The target is 2-C-methyl-D-erythritol 4-phosphate cytidylyltransferase from Amycolatopsis.

Target sequence: MTKIAALVISDTEGPDILVRVHGEPLLAHTLRGLFEAGCVDRVVVAASARGLEACSEIVGKIPGARQRCRVLPCGADRAESIRLALDALDSFDAGGAPHDAILVHDAARPFVPPVTVRAVVDAVLRGAEAAAPVLPVTDTVKLVDGEGVVVTTEDRSRLRTVQTPFGFTESVLRDAGERGLDPLADPPATVRTVAGHPHAIRLATPFDLAVAEALLLEERA

Starting nanobody, numbered sequentially along its chain: EVQLVESGGGLVQAGGSLRLSCAASGFTFRYQFMTWYRQAPGKEREWVAAILNPRSIVYADSVKGRFTISRDNSKNTVYLQMNSLKPEDTAVYYCNVEDYGDSDSSEFYWGQGTQVTVSS

Modelled complex:
Amino acid sequence: MTKIAALVISDTEGPDILVRVHGEPLLAHTLRGLFEAGCVDRVVVAASARGLEACSEIVGKIPGARQRCRVLPCGADRAESIRLALDALDSFDAGGAPHDAILVHDAARPFVPPVTVRAVVDAVLRGAEAAAPVLPVTDTVKLVDGEGVVVTTEDRSRLRTVQTPFGFTESVLRDAGERGLDPLADPPATVRTVAGHPHAIRLATPFDLAVAEALLLEERA
Amino acid sequence: EVQLVESGGGLVQAGGSLRLSCAASGFTFRYQFMTWYRQAPGKEREWVAAILNPRSIVYADSVKGRFTISRDNSKNTVYLQMNSLKPEDTAVYYCNVEDYGDSDSSEFYWGQGTQVTVSS
Repeated sequence: MTKIAALVISDTEGPDILVRVHGEPLLAHTLRGLFEAGCVDRVVVAASARGLEACSEIVGKIPGARQRCRVLPCGADRAESIRLALDALDSFDAGGAPHDAILVHDAARPFVPPVTVRAVVDAVLRGAEAAAPVLPVTDTVKLVDGEGVVVTTEDRSRLRTVQTPFGFTESVLRDAGERGLDPLADPPATVRTVAGHPHAIRLATPFDLAVAEALLLEERA
Repeated sequence: EVQLVESGGGLVQAGGSLRLSCAASGFTFRYQFMTWYRQAPGKEREWVAAILNPRSIVYADSVKGRFTISRDNSKNTVYLQMNSLKPEDTAVYYCNVEDYGDSDSSEFYWGQGTQVTVSS
């Protein structure tokens, strides 16, 4: 029996995950997407301290989530939030079996399809120490110097934008956590890529929320 | 049943120190984040600090460097050492835990609170 956990990270300066899209908070959409993947056994949410009670209420309204999900305050940055979440994960299951994979997911990406979550998990289960969903770069990318002057054009066929959830083996992620490193910004292992999805956008602005409303109408089933 | 009992509040001059305690029962203490909140008159309740274990501690910016949260699992007690107190620290301080039990609902449990008054 495989055992998969997800760490859902909200940062203190990120978008308000309590904002509603189609009458539901972003966090509710995020958690539903993770649970609909069918492979995630436990979730730890690291959220802004001001929103902890509201986040816990949201978890309580999702069927079956109370036994599988914990909410705690986020740290000063993502690295600290991951370390705190890993410690909280240990509390779920004092003396429990190790996890076969641990996902790290941005709470501001509420519409990651279940197939993308499963693809990341599968990559780790098949031997990747780290895996992440990616999209091709569709616009021209220029390298600029410290004065903002264009230096060169990058070959976009070799570039990808990265989404979450990232997947890690437990040992790789815990080593990063003990060292205070941000494994998403500076992955401690070779990252295997899987197909990302256009709906897995990060919602940061009012325009992003308008796009999210449209996505929910098109895709939800 | 979950019970939280705060103590250690009082009147202190600015620059002084106080140590708050919260005695807990009715849940598995060592596995839960224990949290301090405070509420000044006419203001919303403000999160202050949380602790799971000595490596998993978070402080609000307004108290960082002045307050120290700690816990003693053998006594089921969480502490808040408050140094360099300022008049704006005046508030009722509450201990809090969220109990996940076997219930399908989250329950936030609060103590009765202990008054801290910092005179200028």

All structures and binding outcomes here are computed predictions, and none has been tested by experiment.

Trial 1. With the starting nanobody as the baseline, what follows from Y to D at position 100, S to P at position 106 and F to L at position 108?

Prediction: The variant is expected to be a weaker binder. In the baseline's CDR3, Y100 lies against target R70 and hydrogen-bonds to the backbone of target V71, S106 touches target R66, and F108 rests on target E53 and S56. The variant has no reliable modelled pose, so the loss cannot be traced to one substitution. The baseline stays.

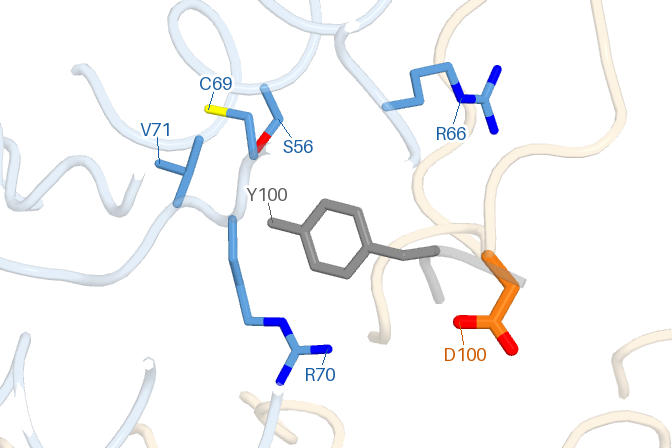
Y to D at position 100 near target R66, R70 and V71, with the old side chain gray, the new one orange and target residues blue. Here and below, any dashes link polar atoms that lie close in one sampled model; some don't hold up in repeat predictions, and the text doesn't count them.

Trial 2. What happens with D to S at position 99 and S to Y at position 105?

Prediction: Predicted affinity decreases. Both positions are in CDR3, where D99 grazes target R66 and S105 makes a backbone hydrogen bond to it. Removing a negative charge near that arginine or adding a bulky ring might unsettle the loop, but the variant's placement is too uncertain to tell. Neither substitution is kept.

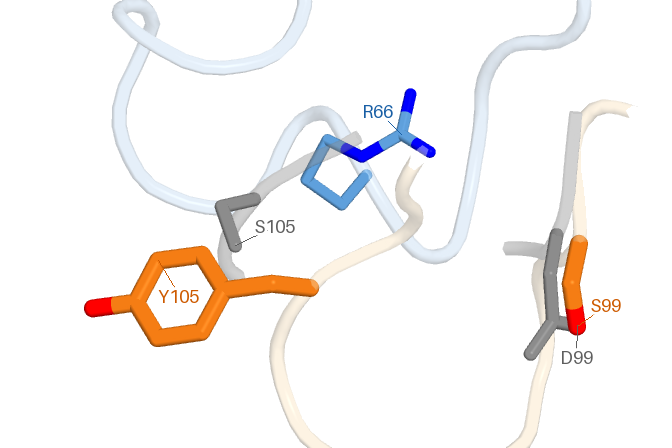
D to S at position 99 and S to Y at position 105, overlaid on the baseline's pose beside target R66.

Trial 3. How does the binder fare with R to T at position 55 and Y to D at position 100?

Prediction: It is expected to be a much weaker binder, and the baseline stands. R55 in CDR2 forms a salt bridge with target D87 and a backbone hydrogen bond to target R83. Short, neutral threonine cannot make that salt bridge, which may contribute. However, Y100 is replaced too, and no dependable pose emerges.

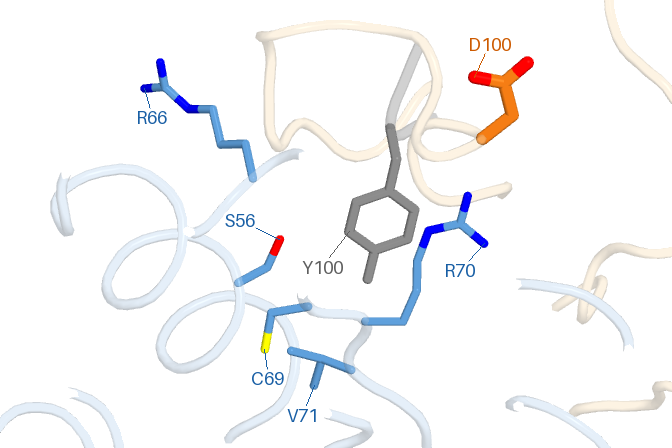
Y to D at position 100, with target R66, R70 and V71.

Trial 4. What is the effect of P to S at position 54, E to Q at position 98 and E to W at position 107?

Prediction: Predicted affinity increases. In CDR3, E107 has no lasting target contact, whereas W107 settles against target S56, V59, G60 and R66 and hydrogen-bonds to the backbone of target S56. Q98 retains glutamate's hydrogen bond to target S56 and adds one to the backbone of target V71, plausibly because its amide can donate as well as accept.

Position 54 in CDR2 makes no steady contact either way, while binder A50 now meets target P73 and binder W110 meets target E53. The broad tryptophan surface and the extra hydrogen bonds may share the credit. This variant becomes the baseline.

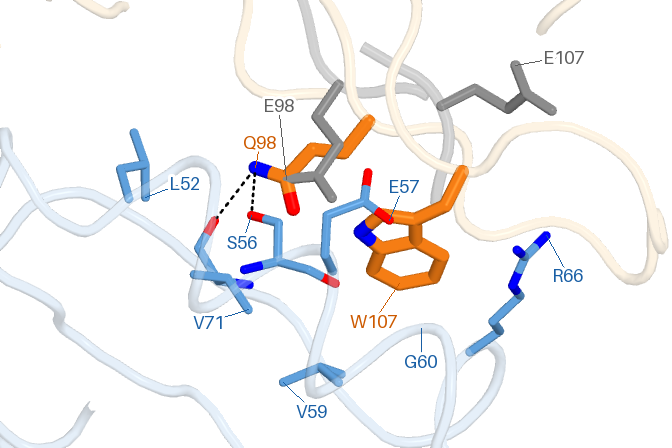
E to W at position 107 and E to Q at position 98, among target S56, V59, G60, R66 and V71.

Trial 5. What comes of F to M at position 33 with Y to D at position 100?

Prediction: A stronger binder is expected, and both substitutions are carried forward. In CDR1, F33 touches target L72, and flexible, nonpolar M33 extends that contact to target P73. D100 gives up tyrosine's packing on target R70 and only brushes target R66, though its charge may suit these arginines. Since D100 also appears in trials 1 and 3, its effect seems to depend on the surrounding sequence.

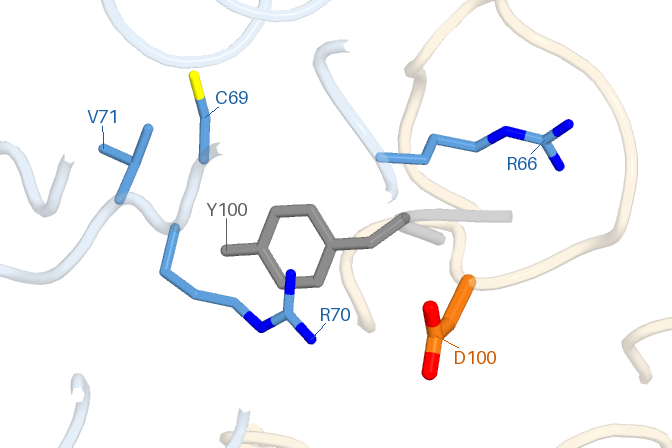
Y to D at position 100, shown against target R66, C69, R70 and V71.

Trial 6. What results from S to K at position 56, D to N at position 100 and D to T at position 104?

Prediction: Predicted affinity decreases sharply, with no trustworthy pose. Binder S56 in CDR2 hydrogen-bonds to target D87, and lysine may be too long to replace it despite its complementary charge. D100 and D104 both skim target R66, so neutralizing them could also weaken electrostatic attraction. The baseline is retained.

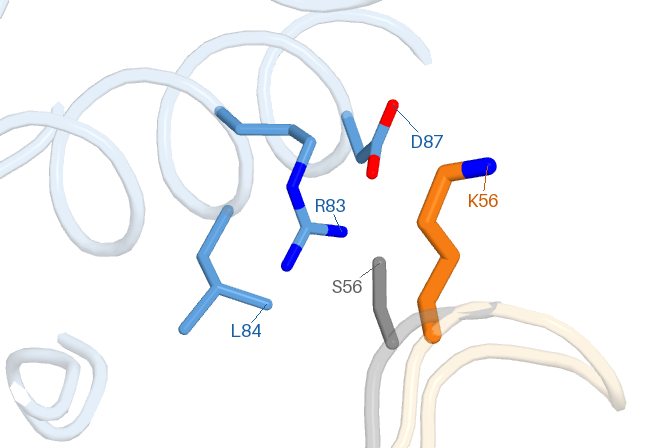
S to K at binder position 56, beside target R83, L84 and D87.

Trial 7. How do R to K at position 55, I to L at position 57 and G to Y at position 101 affect binding?

Prediction: The result is expected to be a weaker binder. K55 preserves the backbone hydrogen bond to target R83 but loses arginine's salt bridges with target D87 and E178, suggesting that positive charge alone does not reproduce arginine's geometry. Its CDR2 neighbor L57 picks up only a faint contact with target L84, and Y101 in CDR3, like glycine, finds no steady partner. All three are dropped.

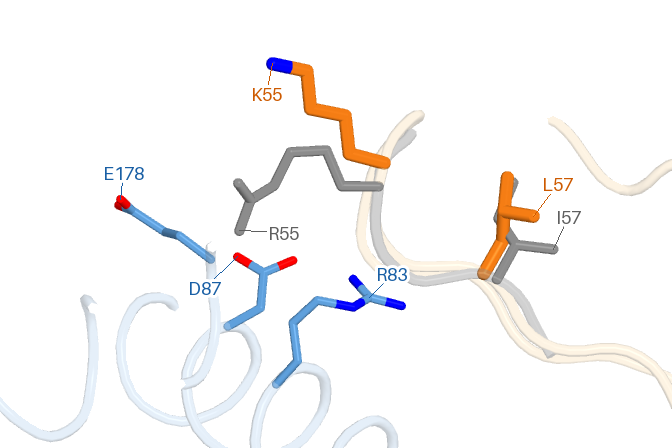
R to K at position 55 and I to L at position 57, with target R83, D87 and E178.

Trial 8. What about D to W at position 102 and F to H at position 108?

Prediction: A large decrease in predicted affinity leaves the baseline in place. Neither residue at 102 holds a target contact. F108 lies on target E53 and S56, while the more polar H108 keeps only the serine. Binder Q98 also loses its packing on target V71, although binder D100 gains a salt bridge with target R70. Poorer nonpolar packing may contribute, but these shifts do not fully explain so large a drop.

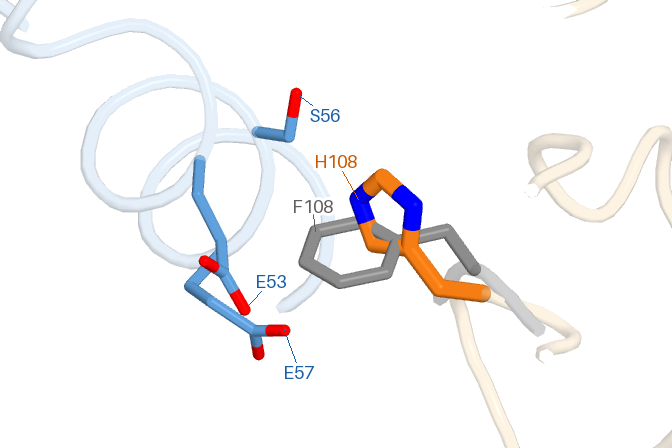
F to H at position 108, next to target E53, S56 and E57.

Trial 9. What follows from L to H at position 52 and Q to F at position 98?

Prediction: This variant is expected to be a far weaker binder and is set aside. L52 in CDR2 sits against target D87 and A88, and Q98 both touches target V71 and hydrogen-bonds to its backbone. Histidine changes the shape and polarity of the first contact, and phenylalanine's side chain cannot make the hydrogen bond. With no credible pose, either remains a possible cause.

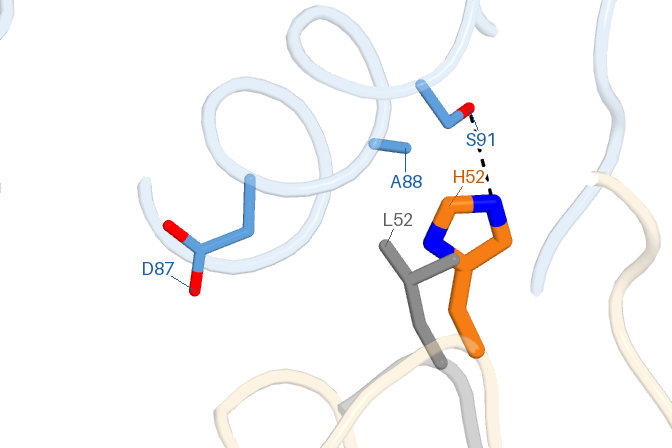
L to H at position 52, near target D87, A88 and S91.

Trial 10. What happens with S to G at position 56 and S to I at position 103?

Prediction: Predicted affinity decreases steeply, and the binder cannot be placed reliably. Glycine lacks the hydroxyl that binder S56 can offer target D87, and it may loosen CDR2. S103 in CDR3 has no steady contact to lose. Together with trial 6, this suggests that serine matters at 56, though neither trial isolates it. The baseline stays.

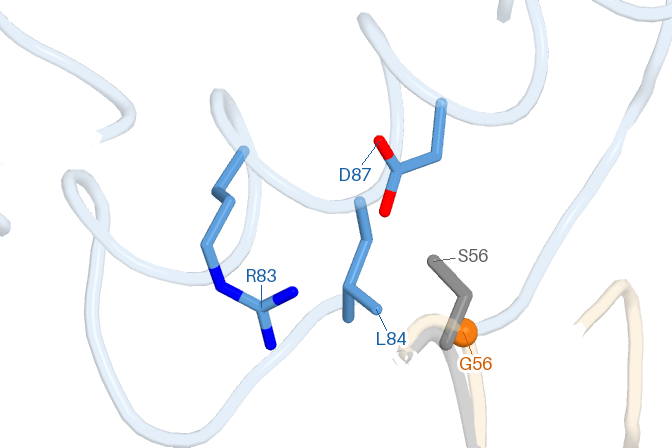
S to G at binder position 56, with target R83, L84 and D87.

Trial 11. What is the outcome of V to L at position 58 and S to P at position 106?

Prediction: Predicted affinity is essentially unchanged. L58 in CDR2 covers target P73 and L84 just as valine does, and P106, like serine, only grazes target R66. Binder D100 gains a salt bridge with target R70 and binder D102 a backbone hydrogen bond to target R66, without evident benefit. Neither substitution is adopted.

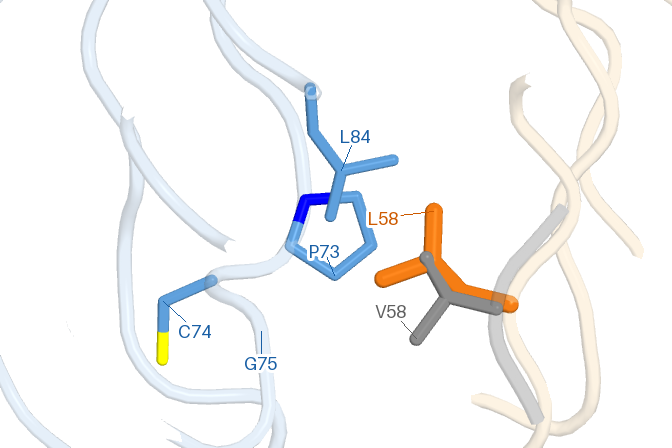
V to L at position 58, beside target P73 and L84.

Trial 12. How does the binder respond to L to F at position 52 and Q to W at position 98?

Prediction: It is expected to be a much weaker binder. F52 keeps contact with target A88 but trades target D87 for target L72. W98 spreads over target S56, V59, R66 and R70 and loses the hydrogen bond to target V71. It may crowd a patch that binder W107 already uses. As in trial 9, rings at these two positions fare poorly together, and the baseline holds.

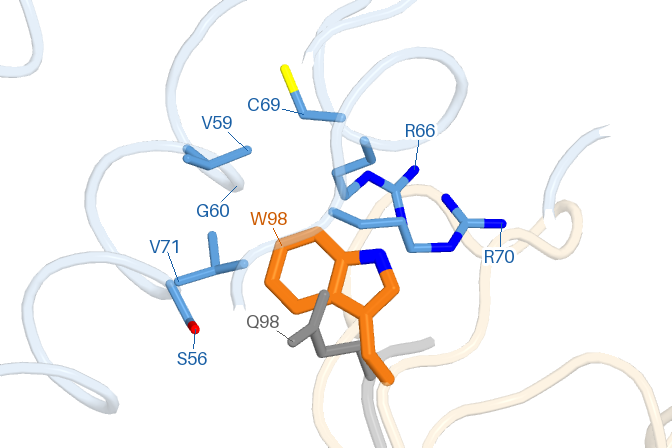
Q to W at position 98, among target S56, V59, R66, R70 and V71.

Trial 13. What comes of Y to R at position 31 and N to A at position 53?

Prediction: Predicted affinity increases, making this the new baseline. In CDR1, Y31 rests on target A94, whereas R31 only skims target S91 and A94. In CDR2, A53 swaps asparagine's faint contact with target D87 for one with target S91. Binder D100 now lies against target R66, but binder R55 loses its hydrogen bond to target R83 and its salt bridge with target E178. The contacts offer no clear reason for the gain.

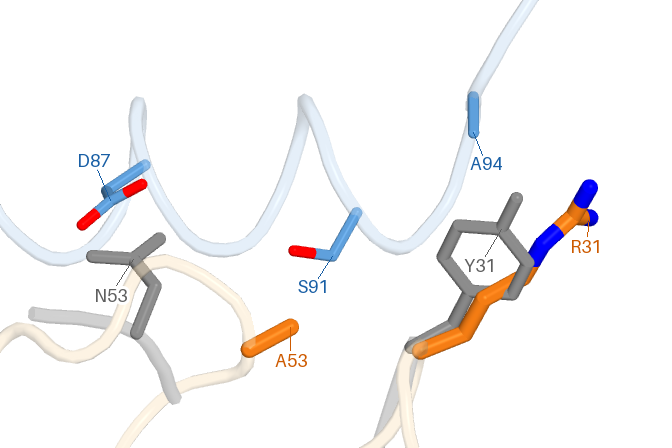
Y to R at position 31 and N to A at position 53, with target D87, S91 and A94.

Trial 14. What is the effect of V to L at position 58 with S to E at position 103?

Prediction: There is no appreciable change in predicted affinity, so the baseline remains. L58 again matches valine's contacts with target P73 and L84, suggesting that either aliphatic side chain fits. Where S103 brushes target R66, E103 makes a backbone hydrogen bond to it, with no net advantage for the pair.

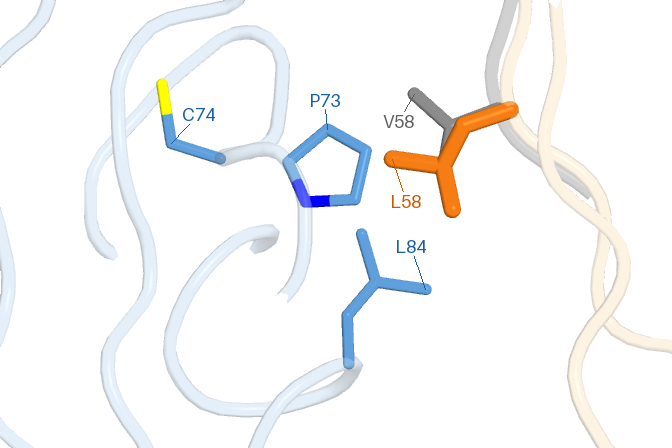
V to L at position 58, shown with target P73, C74 and L84.

Trial 15. What results from S to E at position 103 with F to L at position 108?

Prediction: The variant is expected to be a stronger binder, and both substitutions are kept. E103 lightly touches target R66 and Q67, where serine grazes only the arginine. L108 rests on target S56 and E57, as phenylalanine does in the baseline. Comparison with trial 14 hints that leucine fits this helix surface better, but it is not tested alone, and it also appears in the weaker variant of trial 1.

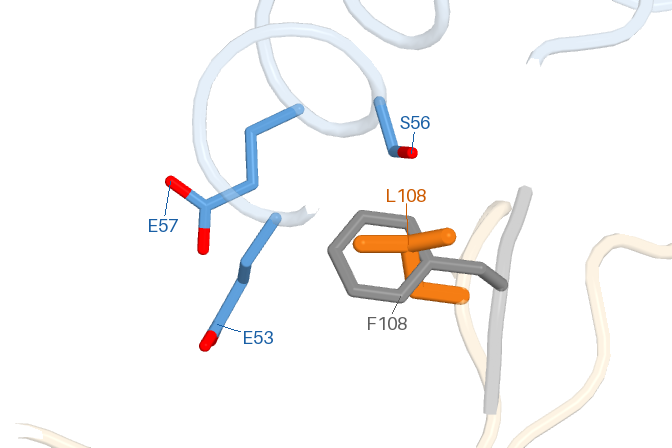
F to L at position 108, against target E53, S56 and E57.

The best design combines the substitutions of trials 4, 5, 13 and 15. It has a confidently modelled interface and is expected to be a far stronger binder than the starting nanobody.

Final sequence: EVQLVESGGGLVQAGGSLRLSCAASGFTFRRQMMTWYRQAPGKEREWVAAILASRSIVYADSVKGRFTISRDNSKNTVYLQMNSLKPEDTAVYYCNVQDDGDEDSSWLYWGQGTQVTVSS

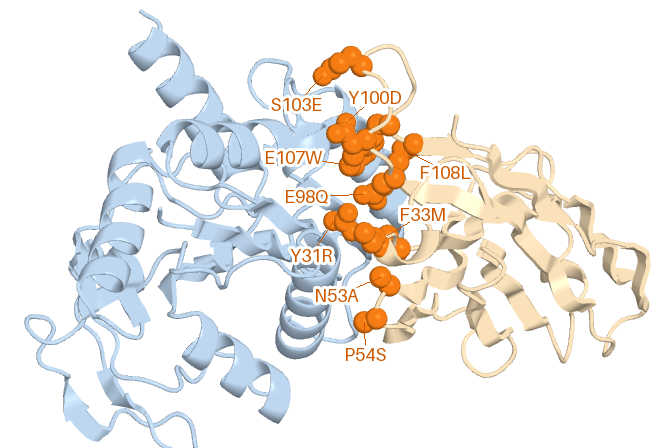
The final complex, with the target pale blue, the binder pale orange and side chains that differ from the start as orange spheres.

Against this target, the predictions favor nonpolar side chains over the strand residues L72 and P73 and the nearby helical L84, supplied by binder M33, W47, A50 and valine or leucine at 58. Around target D87, they favor leucine at binder position 52 and small hydrogen-bonding serines at 54 and 56.

In CDR3, they favor glutamine at 98 to bond with the backbone of target V71, tryptophan at 107 across target V59, G60, R66 and R70, and leucine at 108 on target S56 and E57. Near target R66, acidic residues at binder positions 100 and 103 appear suitable, alongside a backbone hydrogen bond from binder S105. The binder's framework also contributes, with Y37 and W110 resting on target E53 and R45 forming a salt bridge to it.

The predictions disfavor variants with rings at binder positions 52 and 98, lysine or glycine at 56, histidine at 108, or added aromatic bulk at 101, 102 or 105. Both replacements of binder R55 also occur in variants predicted to be weaker, although it is not among the final design's main contacts. Because every trial combines substitutions, each of these preferences is an inference.